# A minibinder for a Eubacteriaceae phosphoesterase

The target is a phosphoesterase from Eubacteriaceae.

Target sequence: MASMKRIGVVSDSHGNIMNLQNAVLAMGEVDAIFHLGDYVRDAKKINVWSKVPVYWIRGNCDMGDSEGVELAKIKIAGKTIMACHGHLFGVKQDLAPLLCRGMEEKVDAVLFGHTHHTFIGEEEGILLLNPGALIGGHYSDAPSYAIVTIDRDEIAGEIHSLNQ

Starting binder: MKMTREEIFEVANKALEEAEKELSEDDEWIMLIDPEEDGATIWIYVKKGNTWEIVEEVYKKRENQ

In silico complex, binder last:
């Protein structure tokens, strides 16, 4: 489909390369992958398994890593997406600062991580999406990833849990 | 001292505005923002066919105080 795009989204792998690999393989064909940080060094392995562009976001645990970036904004298929780890916007306490930045940046979606908890919501016409964490085993959330789909006039997200 | 987040977005959005003067609504791009100890670097790539071409690379340094 000429106008449909799929973006893979993973975050917070924290050294769990097996879950990262399984997520990348499970997501199937995508046009790009965002790794939202913690750790960028894990994200560098994604191109062993997938040939698509991969964007590495620095998380709060990536201090000293010079190869990731703090924030990305992408325009694709007529939609604009902002991606960050989220720690600099206080997402563990409140999503309002991140939402406000998305509104100021005039994006259609904001991808974030950091909380290790999945999230999908829409406020002020902005899709907010957290793919959850790949580290696994933390309190109650299964390891997970997300797919963002852009199809002509819509942007949508889906969360996928990895099976044990 | 690091640049404030507001200063970084101001620099980044100015760079994007300049890049967009030569882009259409159908163009795909990505802007990458990387704060450093005493400044920030912004890269903007535009998709050309199956490749990404850099169209802006901006480094802004802030004086330490």

Every structure and binding effect described here is computed, and none is measured.

## The binder's first helix and its neighbours

Should changing the binder's Glu6 to Arg make it bind worse than the starting design, our template? Yes, the prediction is worse. Both side chains only graze the target's Arg101, but the mutation puts a positive charge beside another, so repulsion is a plausible cause.

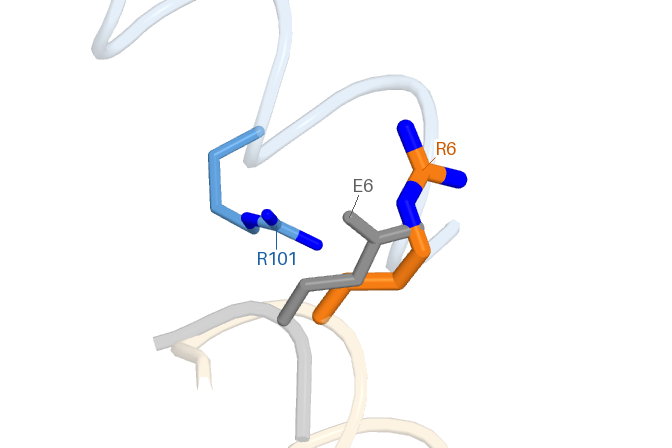
Glu6 to Arg beside the target's Arg101, with the old side chain gray, the new one orange and target residues blue. Dashes in these pictures mark polar contacts in a single prediction; the text goes by what most predictions agree on, which may be fewer bonds.

Does Leu16 to Phe, on the same helix, affect binding? It seems to: predicted binding improves, and this becomes the template. Leu16 brushes the target's Lys73, while Phe16 has no lasting target contact. Elsewhere, the binder's Phe9 gains packing on the target's Met82 and Phe89, and its Glu25 gains a backbone hydrogen bond to Lys75. The ring may act indirectly, adjusting how the binder sits.

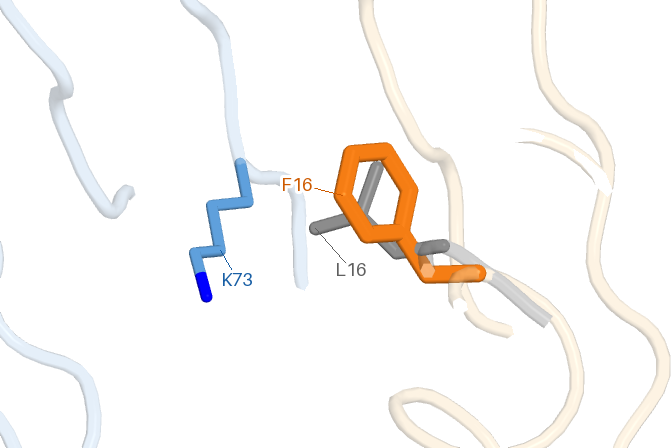
Leu16 to Phe, with the target's Lys73.

Is binding preserved with Arg5 to Leu, Glu25 to Asp and Ile30 to Leu? Preserved and improved, in the model, so all three enter the template. Leu5 trades arginine's hydrogen bond to the target's Leu88 backbone for nonpolar packing on Leu88, and still meets Phe89. Asp25 and Leu30 keep their predecessors' contacts. The binder's Trp29 now reaches the target's Thr80, and its Trp52 engages Tyr55 and Ile74. No single mutation can take the credit.

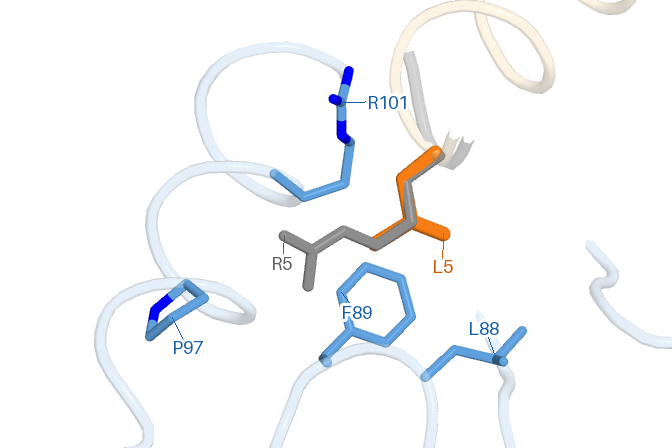
Arg5 to Leu, with the target's Leu88, Phe89, Pro97 and Arg101.

Would you expect Glu6 to Asp, Glu36 to Lys and Tyr45 to Phe to destabilise the complex? No, predicted stability stays about the same, and the template stands. Glu6 by now forms a salt bridge with the target's Arg101, close to the like-charged Glu104, and the shorter acid does likewise. Binder positions 36 and 45 make no sustained target contact before or after.

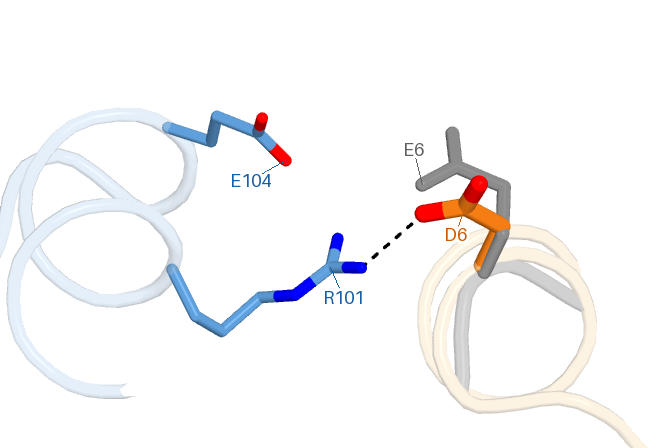
Glu6 to Asp, with the target's Arg101 and Glu104.

## The binder's first strand, loops and helix face

Is there any benefit from Glu6 to Asp, Asp25 to Pro and Met31 to Gln? No benefit and no harm are predicted, so we keep the template. Asp6 retains the salt bridge, and Pro25 the backbone hydrogen bond to the target's Lys75. On the strand, Gln31 loses methionine's packing on the target's Lys73 but keeps the backbone pairing, which may matter more.

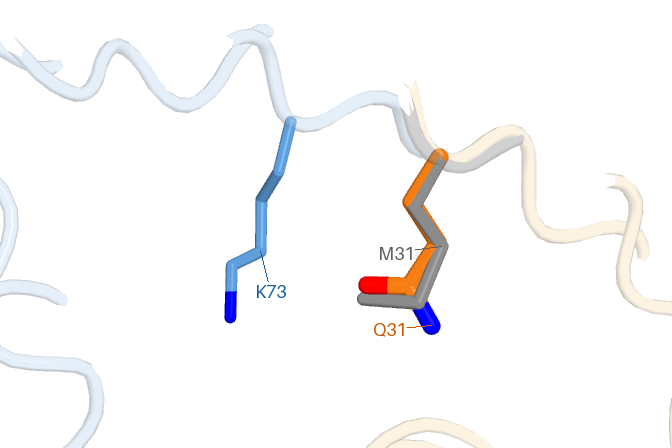
Met31 to Gln, with the target's Lys73.

What do Phe9 to Ala, Glu28 to Asp and Ile33 to Pro do to affinity? They lower it sharply in the prediction, leaving no reliable bound arrangement. In the template, Phe9 rests against the target's Leu71, Met82, Phe89, Arg101 and Glu105, while Glu28 touches Ile76 and bonds to Ala77's backbone. The binder's Ile33 pairs its backbone with the target's Glu70 and Leu71. Alanine would leave a cavity, and proline lacks the amide hydrogen used in strand pairing; either could be responsible.

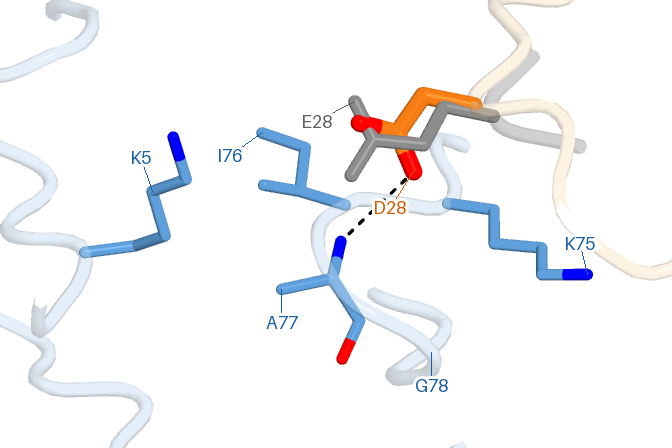
Glu28 to Asp, with the target's Lys5, Lys75, Ile76, Ala77 and Gly78.

Should Lys2 to Arg bind worse than the template? No, it is predicted to bind about the same and is not adopted. Neither side chain, near the binder's N-terminus, holds on to the target, and the charge is unchanged.

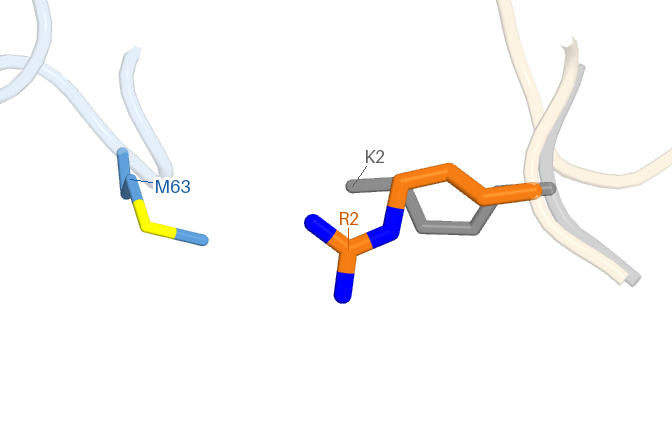
Lys2 to Arg, with the target's Met63.

Do Phe9 to Glu, Asp25 to Ser and Leu32 to Glu affect binding? They seem to: predicted binding weakens greatly, and the model cannot place the binder with confidence. Acids replace both the Phe9 ring and Leu32, which lies against the target's Val69 and Ala72. Burying charge on such nonpolar surfaces is usually costly, though this step does not separate the mutations.

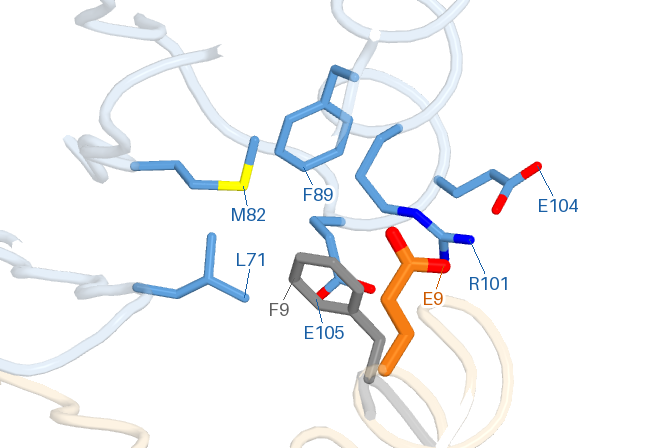
Phe9 to Glu, laid onto the template's pose, with the target's Leu71, Met82, Phe89, Arg101, Glu104 and Glu105.

Is binding preserved with Ile8 to Val? Yes, essentially, by the prediction, and the template stays. Both helix residues only skim the target's Leu71, so trimming a methyl group probably costs little.

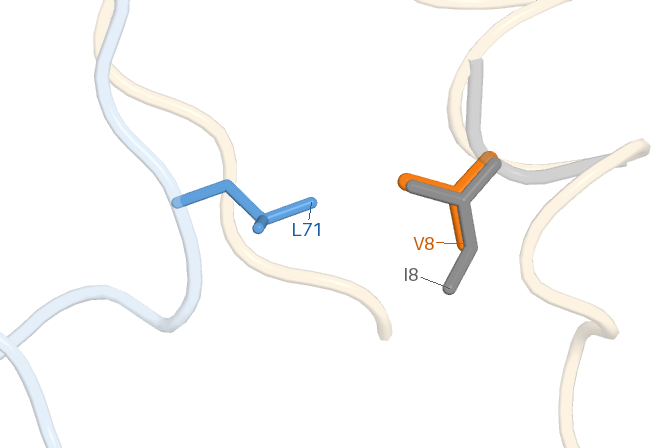
Ile8 to Val, with the target's Leu71.

Would you expect Leu5 to Ile, Glu6 to Asn and Trp29 to Asp to destabilise the complex? Yes, it is predicted to be less stable. Ile5 keeps leucine's contacts, but Asn6 offers the target's Arg101 a hydrogen bond in place of a salt bridge. Asp29 stays paired with and packed on the target's Lys75, yet loses tryptophan's cover of Lys73, Ile74 and Thr80. The binder's Phe9 also slips off Phe89. Lost packing and lost charge may both contribute.

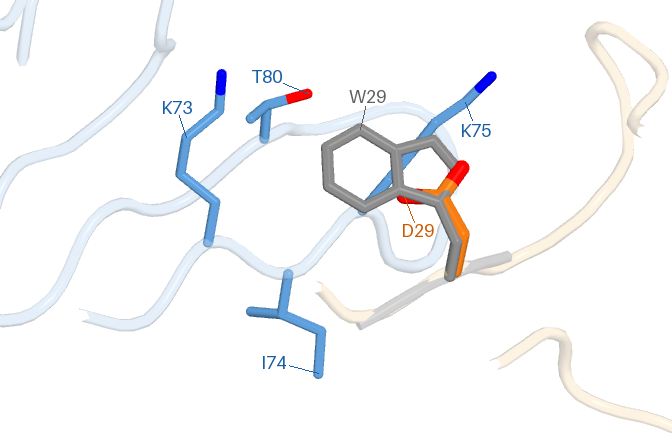
Trp29 to Asp, with the target's Lys73, Ile74, Lys75 and Thr80.

Is there any gain from Asp25 to Pro, Ile33 to Val and Trp52 to Tyr? Neither gain nor loss is predicted, and the template remains. Pro25 and Val33 preserve the old contacts, valine being another branched residue suited to strands. On the binder's third strand, Trp52 hydrogen-bonds to the target's Tyr55 and packs on Ile74, whereas Tyr52 hardly reaches them. The binder's Trp29 and Asp34 also shed some packing, apparently at little cost.

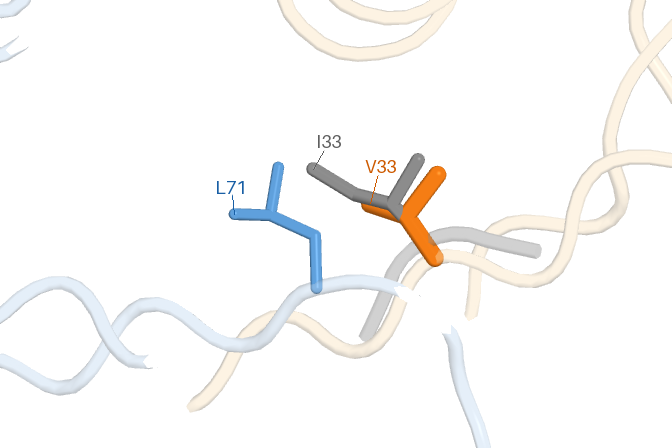
Ile33 to Val, with the target's Leu71.

What do Glu28 to Tyr, Trp29 to Phe and Met31 to Leu do to affinity? They cut it severely in the model, and no trustworthy complex emerges. These binder residues normally run along the target from Lys73 to Ala77. Phenylalanine covers less surface than tryptophan, but such modest swaps do not readily explain so large a loss.

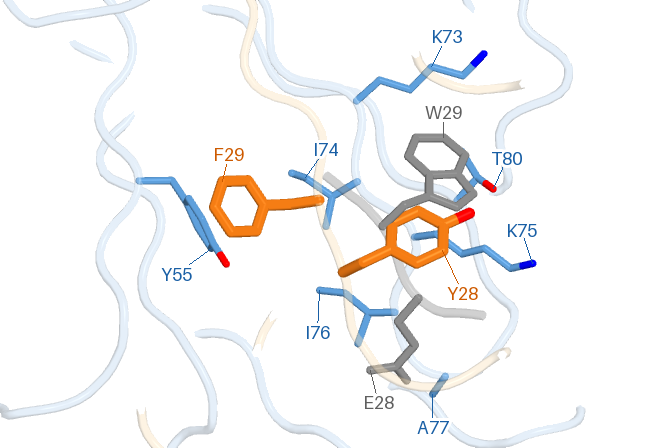
Trp29 to Phe and Glu28 to Tyr, with the target's Tyr55, Lys73 to Ala77, and Thr80.

Should Glu6 to His, Phe9 to Met and Ile33 to Phe bind worse than the template? Yes, far worse, the prediction says. His6 bonds to and packs on the target's Arg101 without a salt bridge. Met9 keeps the target's Leu71, Arg101 and Glu105 but misses Met82 and Phe89, while Phe33 retains isoleucine's contacts. Polar contacts elsewhere are both gained and lost. A flexible chain may fill the site less well than a ring, though Met9 is not tested alone.

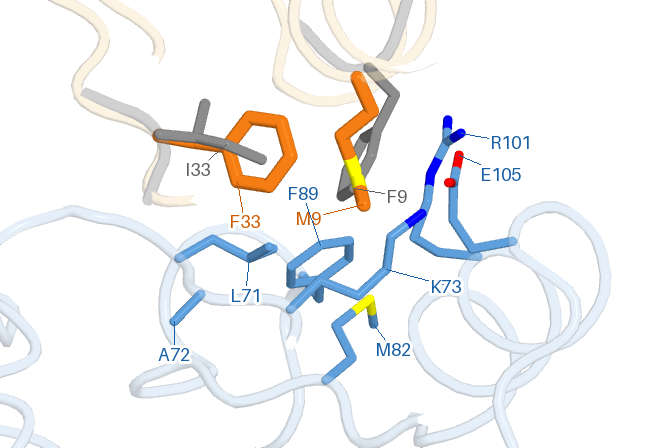
Phe9 to Met and Ile33 to Phe, with target residues including Leu71, Met82, Phe89, Arg101 and Glu105.

## The nonpolar patches flanking the paired strands

Do Leu5 to Met, Glu28 to Tyr and Leu30 to Ile affect binding? They don't appear to in the prediction, so the template holds. Met5 packs as leucine does. Tyr28 swaps the hydrogen bond to the target's Ala77 for packing on Lys5, Ile76 and Ala77. Ile30 adds the target's Phe34 to Tyr55 and Ile74, perhaps offsetting contacts lost by the binder's Phe9, Trp29 and Trp52. Tyr28 is thus tolerable here, which points suspicion for the earlier loss toward Phe29, Leu31 or the combination.

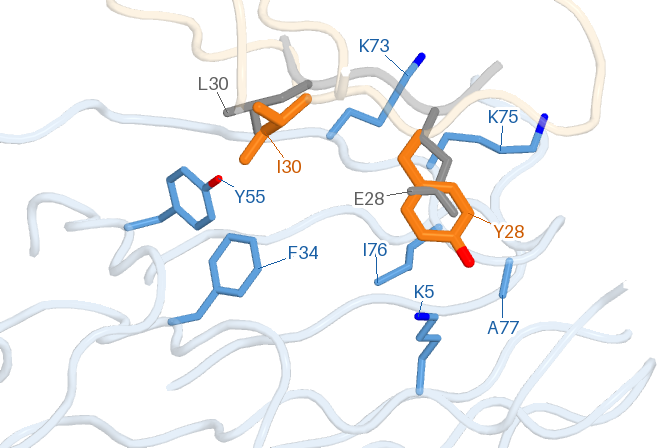
Glu28 to Tyr and Leu30 to Ile, with target residues including Lys5, Phe34, Tyr55, Ile76 and Ala77.

Is binding preserved with Phe9 to Ala, Leu30 to Ile and Ile33 to Pro? No, predicted binding drops steeply, with no dependable docking. Ile30 is tolerated in other designs, so the lost ring and the disrupted strand pairing are again the likely causes.

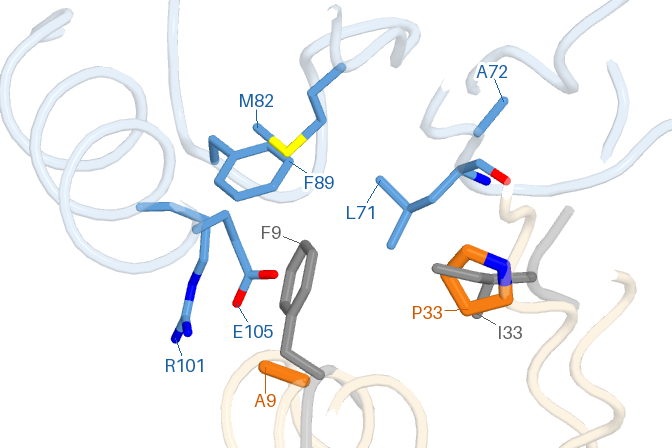
Phe9 to Ala and Ile33 to Pro, laid onto the template's pose, with target residues including Leu71, Met82 and Phe89.

Would you expect Phe9 to Gln, Leu30 to Glu and Ile33 to Val to destabilise the complex? Yes, severely, according to the model, which finds no convincing fit. Val33 is accommodated in an earlier step. More probably the trouble is a polar amide replacing the ring, or an acid facing the target's Tyr55 and Ile74.

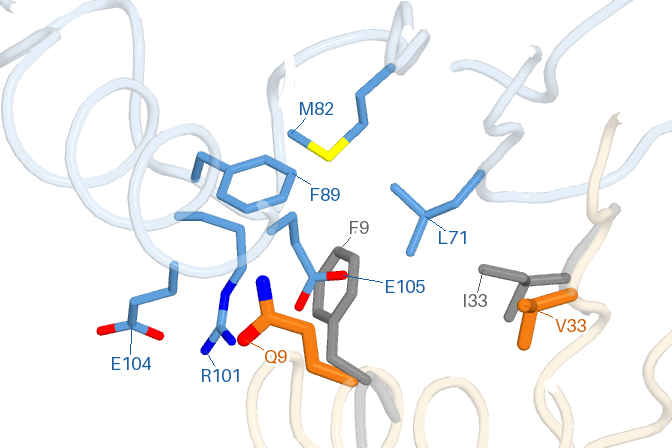
Phe9 to Gln and Ile33 to Val, laid onto the template's pose, with target residues including Leu71, Met82 and Phe89.

Is there any benefit from Trp52 to Phe? No benefit and no harm are predicted, and it is not adopted. The smaller ring loses the hydrogen bond to the target's Tyr55 and scarcely meets Ile74, suggesting that these contacts are dispensable.

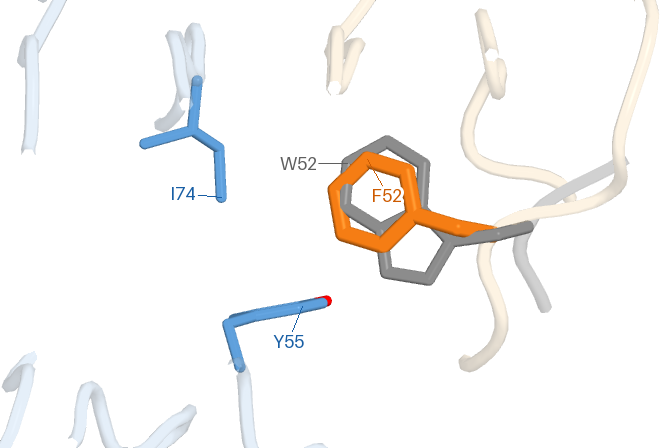
Trp52 to Phe, with the target's Tyr55 and Ile74.

## The whole interface

The best design carries Arg5 to Leu, Leu16 to Phe, Glu25 to Asp and Ile30 to Leu. It is predicted to bind better than the start, through a confidently modelled interface.

Final binder: MKMTLEEIFEVANKAFEEAEKELSDDDEWLMLIDPEEDGATIWIYVKKGNTWEIVEEVYKKRENQ

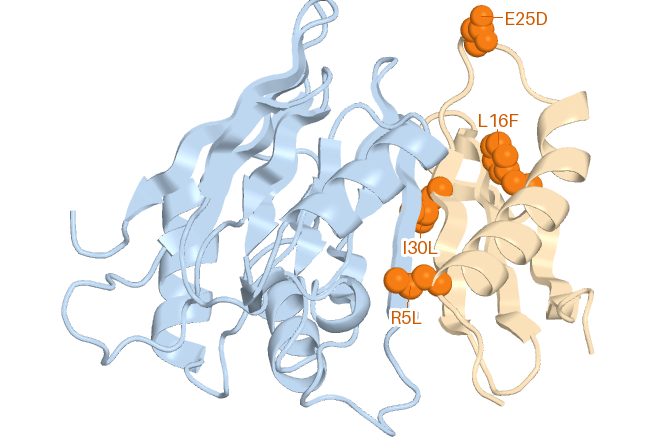
The final complex, with the target pale blue, the binder pale orange and the changed side chains as orange spheres.

So what does this target want? The predictions favor a binder strand, residues 29 to 33, that pairs with the target's backbone from Glu70 to Lys75. Along it they favor Trp29, Leu or Ile at 30, nonpolar Leu32, and Ile or Val at 33.

On the binder's helix they favor Phe9 against the target's Leu71, Met82 and Phe89; every variant replacing it fares far worse, though always alongside other mutations. They also favor a nonpolar residue at 5, an acid at 6 facing the target's Arg101, and Phe16 as apparently indirect support. Binder positions 2, 8, 25, 36, 45 and 52 tolerate the substitutions seen in the neutral steps.

The predictions argue against arginine at binder position 6 and, on the evidence of combined mutations, against small or polar residues at 9, acids at 29, 30 or 32, and proline in the pairing strand.